# Exploring a minibinder's interface with a Fibrobacter protein

A lysine on one strand of the target offers the starting binder two kinds of contact: salt bridges through its side chain and a hydrogen bond through its backbone. The target is a polymer-forming protein from Fibrobacter sp. UWEL, possibly a single domain of it, and the binder has 63 residues.

Target sequence: MQGDSRCKQCKIVADRIFIRERARFDQAEIVARNISIKENVSLNGIYFAQDTIEINVNNIQEKKNVFILQGHKTSDVDYIGKLSIQKLKAKDAAVLFLGDNWDETLRGIPVEISENTDITGTLVANGIVDFRGKLKGSMTVSNLSFYEGETLWRGFMRGGQIKGDTSVHVMLPDNIFFGGEPSYE

Starting binder: DELFLLKITKIYDKDGRLKDVKIKQYDYDEDDGEFKENSFNDDDEEYDEDDYIFQTKNVIIRL

However believable they seem, all structures and binding effects here are computed, not measured. Each mutant is built on and compared with the working design, the best one so far.

## 1. K10R

What happens when arginine replaces lysine on the binder's first strand?

Prediction: The mutant outperforms the start by a large margin in silico and becomes the working design. Both side chains rest against target F48 and Q70 and form a salt bridge with D100, but arginine also hydrogen-bonds to Q70. Its branched tip can serve several partners at once, which probably explains the gain.

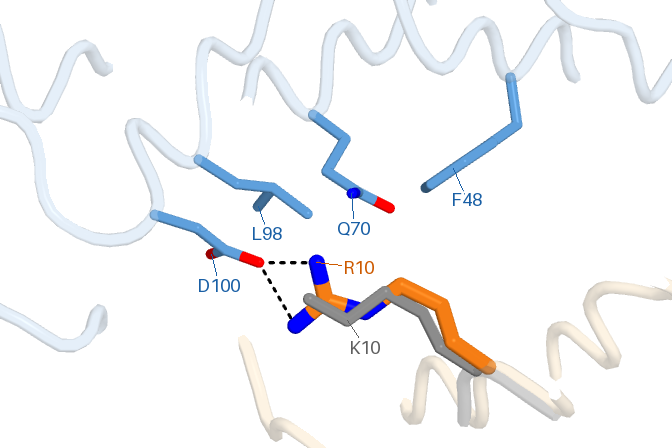
K10R is shown with the old side chain in gray, the new one in orange, and target F48, Q70, L98 and D100 in blue. Only one of the repeated predictions is pictured each time, with dashes for its possible hydrogen bonds; the text follows the consensus of the predictions, so the two can differ.

## 2. F4G, N41H and T56Q

How does the binder respond to replacements in two strands and a loop?

Prediction: It is far less likely to bind, by the model, and the set is dropped. Binder F4 originally lies against target K64, while N41 touches Q9 and E29 and hydrogen-bonds to the backbone of C10 and Q27. T56 has no lasting contact. The mutant's placement is too uncertain to reveal new contacts or single out a cause.

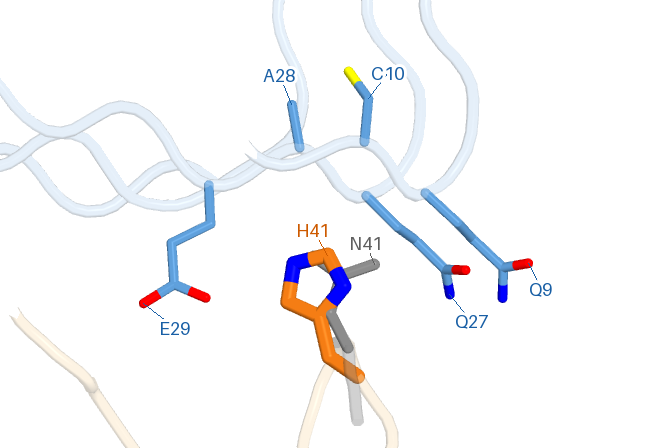
N41H appears with target Q9, C10, Q27, A28 and E29.

## 3. D20Y, V59F and R62T

What follows from exchanging two charged residues and enlarging a valine?

Prediction: Expected affinity is essentially unchanged, so the working design stays. Binder Y20 gives up the salt bridge to target K11. On the fourth strand, F59 keeps target L96 and trades F178 for L98. T62 retains the hydrogen bond to target T122, as suits a bond made by the binder's backbone. Gains and losses may cancel.

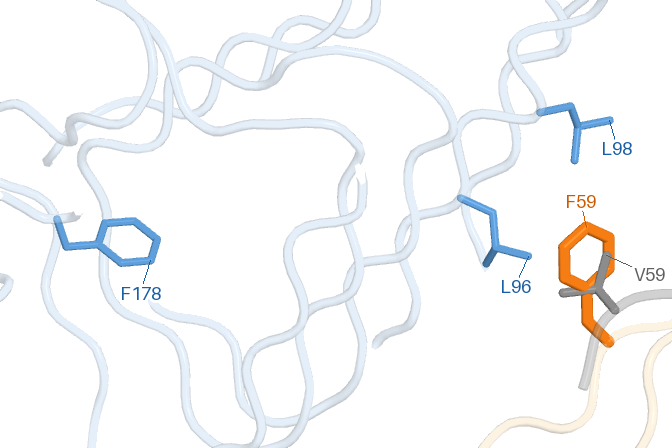
V59F is drawn beside target L96, L98 and F178.

## 4. K22Y, D43M and V59W

What do two aromatic residues and a methionine bring?

Prediction: Together they are expected to reduce affinity, and none is kept. Binder position 22 only grazes the target in either form. M43 loses the aspartate's salt bridge to target K11, and W59 shifts from L96 and F178 to L98 and V124. The bridge between binder K57 and target D100 also disappears. Lost charge pairs could matter, but no replacement is isolated.

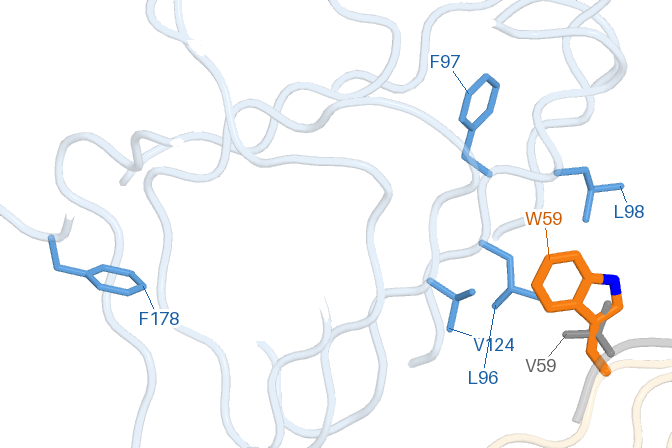
V59W is seen among target L96, F97, L98, V124 and F178.

## 5. E34K

Does reversing a charge on the third strand matter?

Prediction: The mutant is predicted to bind more tightly, and K34 joins R10 in the working design. Binder E34 has no persistent partner, whereas lysine just reaches target E185. Binder N58 and V59 also gain contact with target F178 and F177, respectively. A positive charge plausibly suits this acidic end of the target, even without a firm salt bridge.

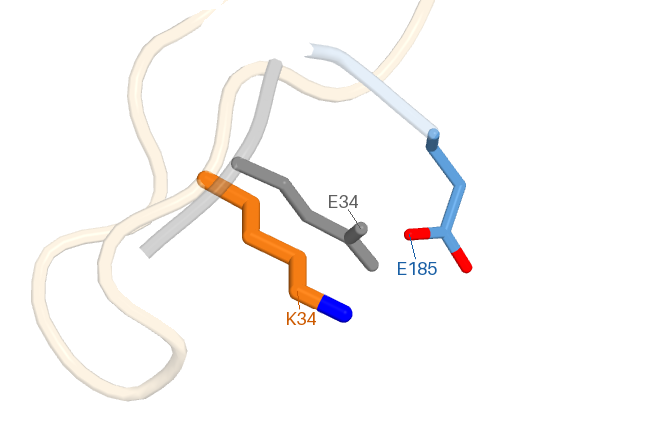
E34K is shown with target E185.

## 6. D20W

What does tryptophan do in place of a second-strand aspartate?

Prediction: It underperforms in silico and is set aside. Binder W20 lies against target K11 and V13 but cannot make the aspartate's salt bridge, and binder I61 loses touch with target T122. The earlier mutant containing D20Y lost the same bridge without an overall penalty, so either its other replacements compensate or tryptophan carries a cost of its own.

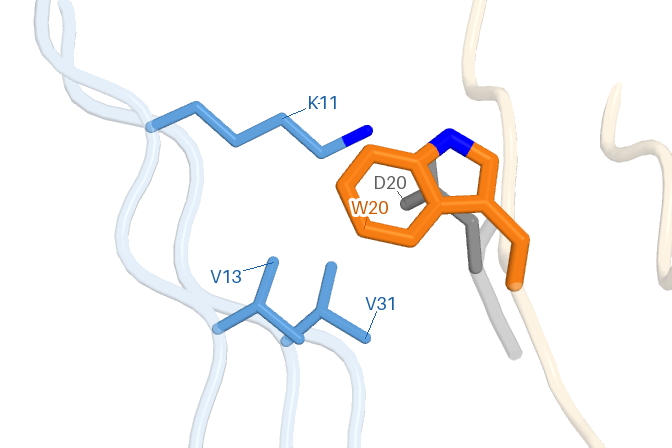
D20W appears beside target K11, V13 and V31.

## 7. Y12H, F40N and N58H

How do two histidines and an asparagine affect the interface?

Prediction: The mutant is about as likely to bind, by the model, and is not adopted. Binder position 12 remains at the fringe, near target Q70. N40 gives up the phenylalanine's contacts with target Q27, G45 and I46. H58 reproduces the asparagine's hydrogen bonds to the backbone of target F178 and G180. The F40 contacts seem dispensable in this combination.

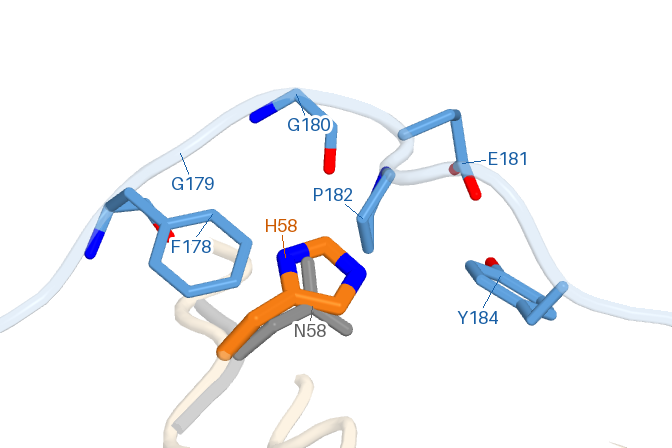
N58H is drawn with target F178 through P182 and Y184.

## 8. L5H

What if histidine replaces a first-strand leucine?

Prediction: Binding is predicted to be much weaker, so L5 stays. Both residues touch target P182, and histidine adds Y184, so these contacts do not explain the drop. One possibility is that a polar ring suits the proline's nonpolar surface poorly, or supports the binder's own strand less well.

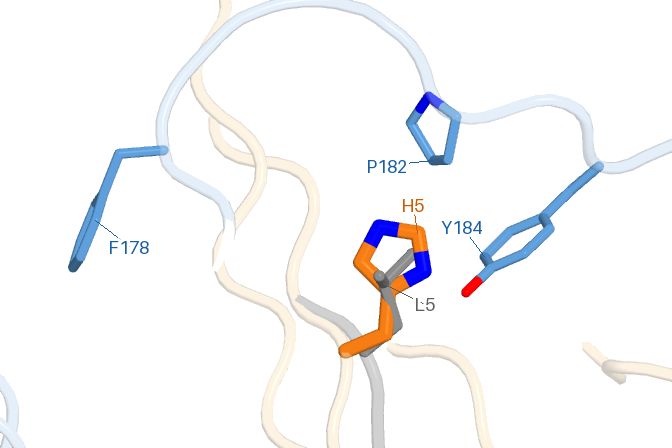
L5H is shown near target F178, P182 and Y184.

## 9. N58F

How does phenylalanine compare with asparagine on the fourth strand?

Prediction: The two perform about equally in silico, and N58 is retained. Binder F58 keeps the backbone pairing with target F178 and spreads across the loop through P182, reaching Y184. It loses the side-chain hydrogen bonds to F178 and G180. Broader packing may offset that loss.

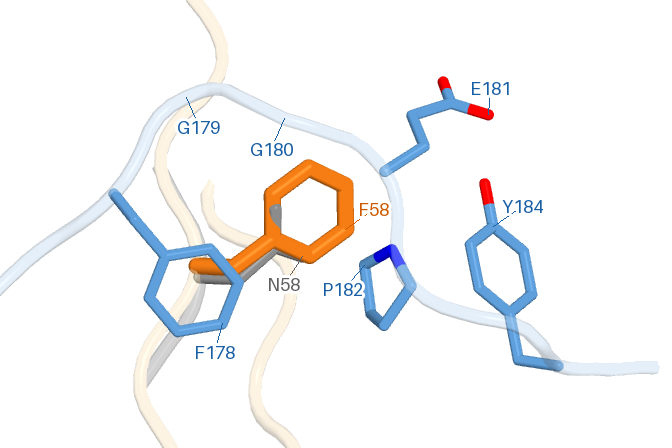
N58F appears alongside target F178 through P182 and Y184.

## 10. F40D

What is the effect of aspartate in place of a loop phenylalanine?

Prediction: The replacement is expected to reduce affinity and is discarded. Binder D40 loses contact with target Q27, G45 and I46, and nearby binder D43 loses its salt bridge to target K11. Since the mutant containing F40N held level without the ring, the added negative charge may be the problem, though that mutant carried other replacements.

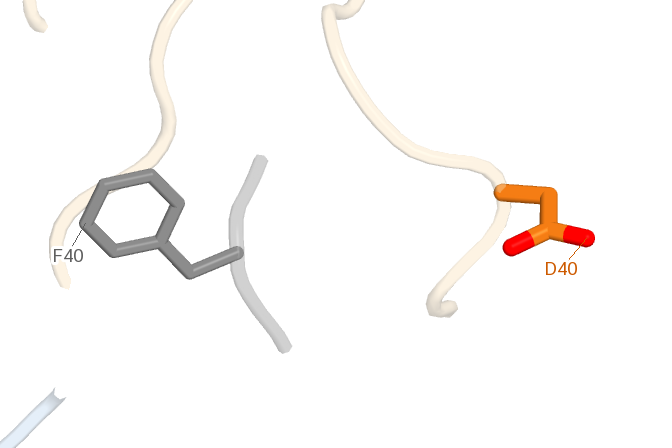
F40D is shown with the old binder laid onto the new pose, with no target residue close enough to draw.

## 11. I23K

What happens when lysine replaces a second-strand isoleucine?

Prediction: The mutant is far less likely to bind, by the model, and I23 remains. That isoleucine sits against target I46, beside other nonpolar residues. No reliable arrangement emerges for the mutant, so its contacts are unknown. Burying a charge on this oily surface would be costly, which is a likely reason.

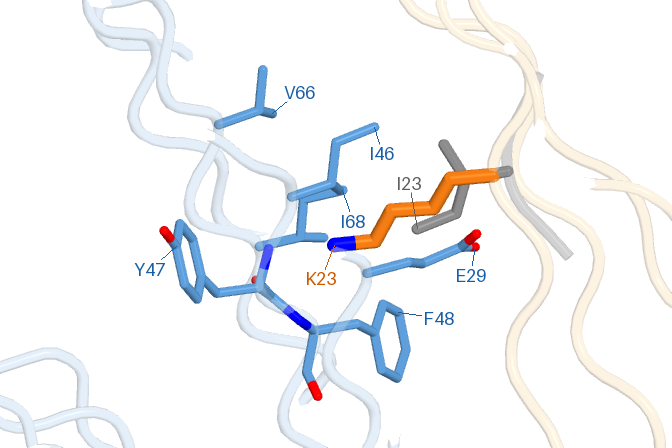
I23K is laid onto the earlier design's pose, near target E29, I46, Y47, F48, V66 and I68.

## 12. R10I, N58E and V59K

What comes of removing one charge and introducing two others?

Prediction: The combination underperforms badly in silico and is dropped. Binder I10 still touches target F48 and Q70 but loses the polar bonds to Q70 and D100. E58 keeps its backbone pairing, yet loses side-chain hydrogen bonds and approaches target E181, a like charge. K59 lies against the nonpolar I176 and F177 of the target. Any of these could contribute.

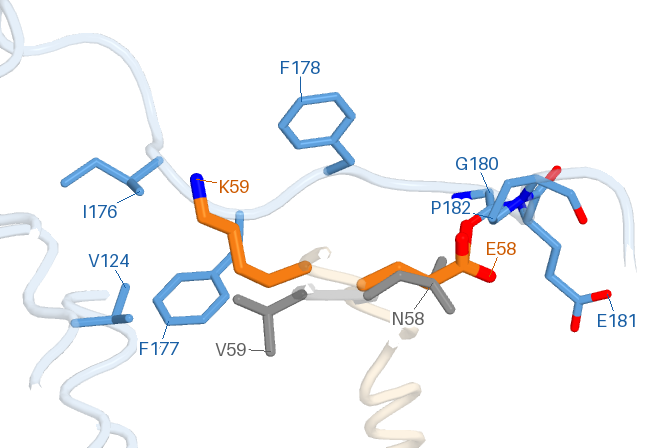
V59K and N58E are drawn with target V124, I176, F177, F178, G180, E181 and P182.

## 13. R10K

With K34 in place, how does lysine fare at binder position 10?

Prediction: The mutant is predicted to bind much more weakly, so R10 is kept. Lysine preserves the contact with target F48 and the salt bridge to D100 but no longer engages Q70. This mirrors the first mutant and suggests that the Q70 hydrogen bond makes the difference.

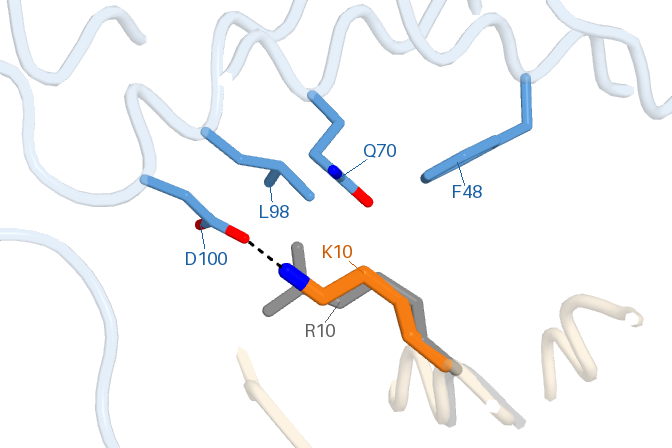
R10K appears with target F48, Q70, L98 and D100.

## 14. L5N, Y26V and D27S

How do three replacements across the first two strands affect binding?

Prediction: They are expected to reduce affinity sharply and are not carried forward. Binder N5 loses target P182, V26 loses Y184, and position 27 has no steady partner either way. Binder N58 also stops packing against target F178. A looser hold on the target's terminal loop is plausible, and agrees with L5H, but the effects cannot be separated.

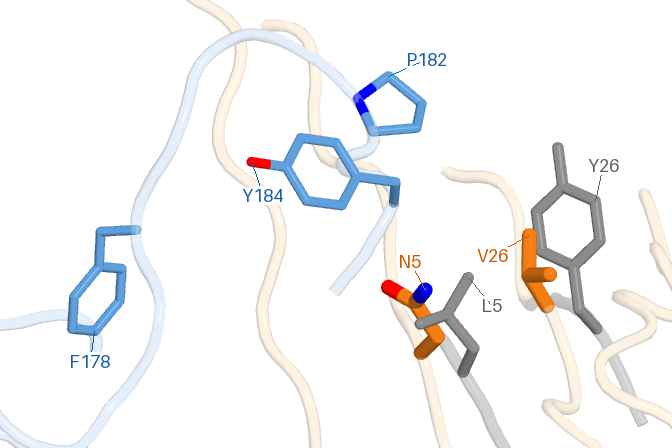
L5N and Y26V are shown near target F178, P182 and Y184.

## 15. R10Q, Q25N and D27Y

What results from two amide replacements and a tyrosine?

Prediction: The mutant outperforms the working design in silico and takes its place. Binder Q10 gives up the salt bridge and the F48 contact but hydrogen-bonds to both target Q70 and D100. N25 loses target I46 and K64, while position 27 still has no regular partner. Elsewhere, binder L6, K57 and V59 gain target V66, L98 and V124, respectively. No single replacement can be credited, but position 10 apparently need not be charged.

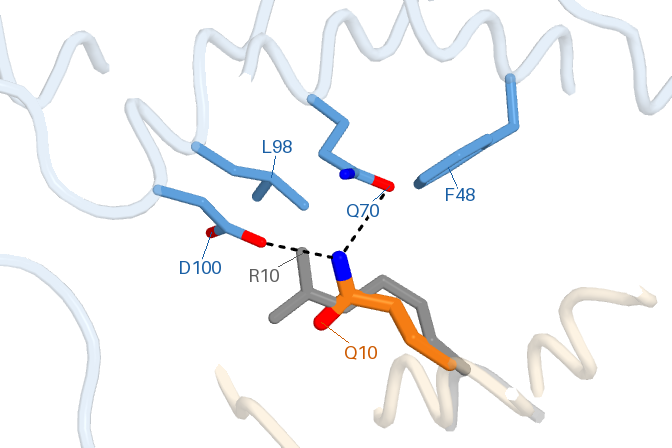
R10Q is drawn with target F48, Q70, L98 and D100.

## The resulting design

The best design overall carries K10Q, Q25N, D27Y and E34K relative to the start. It is predicted to bind far more tightly, with a confidently modelled interface.

Final binder: DELFLLKITQIYDKDGRLKDVKIKNYYYDEDDGKFKENSFNDDDEEYDEDDYIFQTKNVIIRL

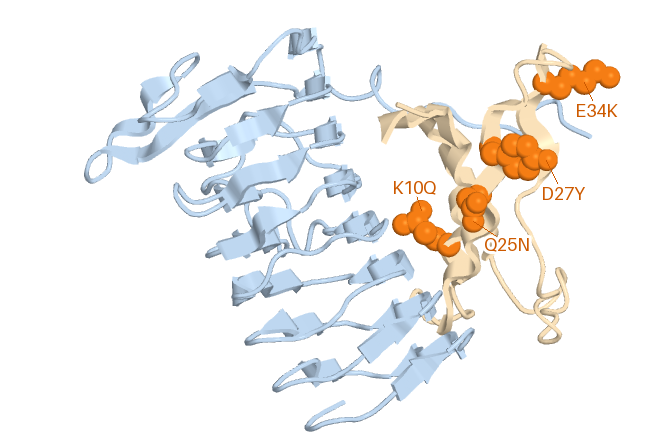
The whole final complex shows the target in pale blue, the binder in pale orange, and side chains that differ from the start as orange spheres.

## What this target wants

The predictions favor a side chain at binder position 10 that hydrogen-bonds to target Q70 while also engaging D100: arginine, or glutamine in the combination tested. They favor nonpolar I23 against target I46, L5 against P182, and lysine over glutamate at position 34, near E185.

The modelled interface also rests on binder V21, V59 and I61 covering nonpolar patches, backbone hydrogen bonds from binder positions 21, 58 and 62, and salt bridges from binder D20 and D43 to target K11. Position 58 accepts asparagine or phenylalanine, and histidine in combination.

The predictions argue against lysine at binder positions 10 and 23, histidine at 5, tryptophan at 20 and aspartate at 40. Charges at 58 and 59 are suspect, though tested only alongside another replacement.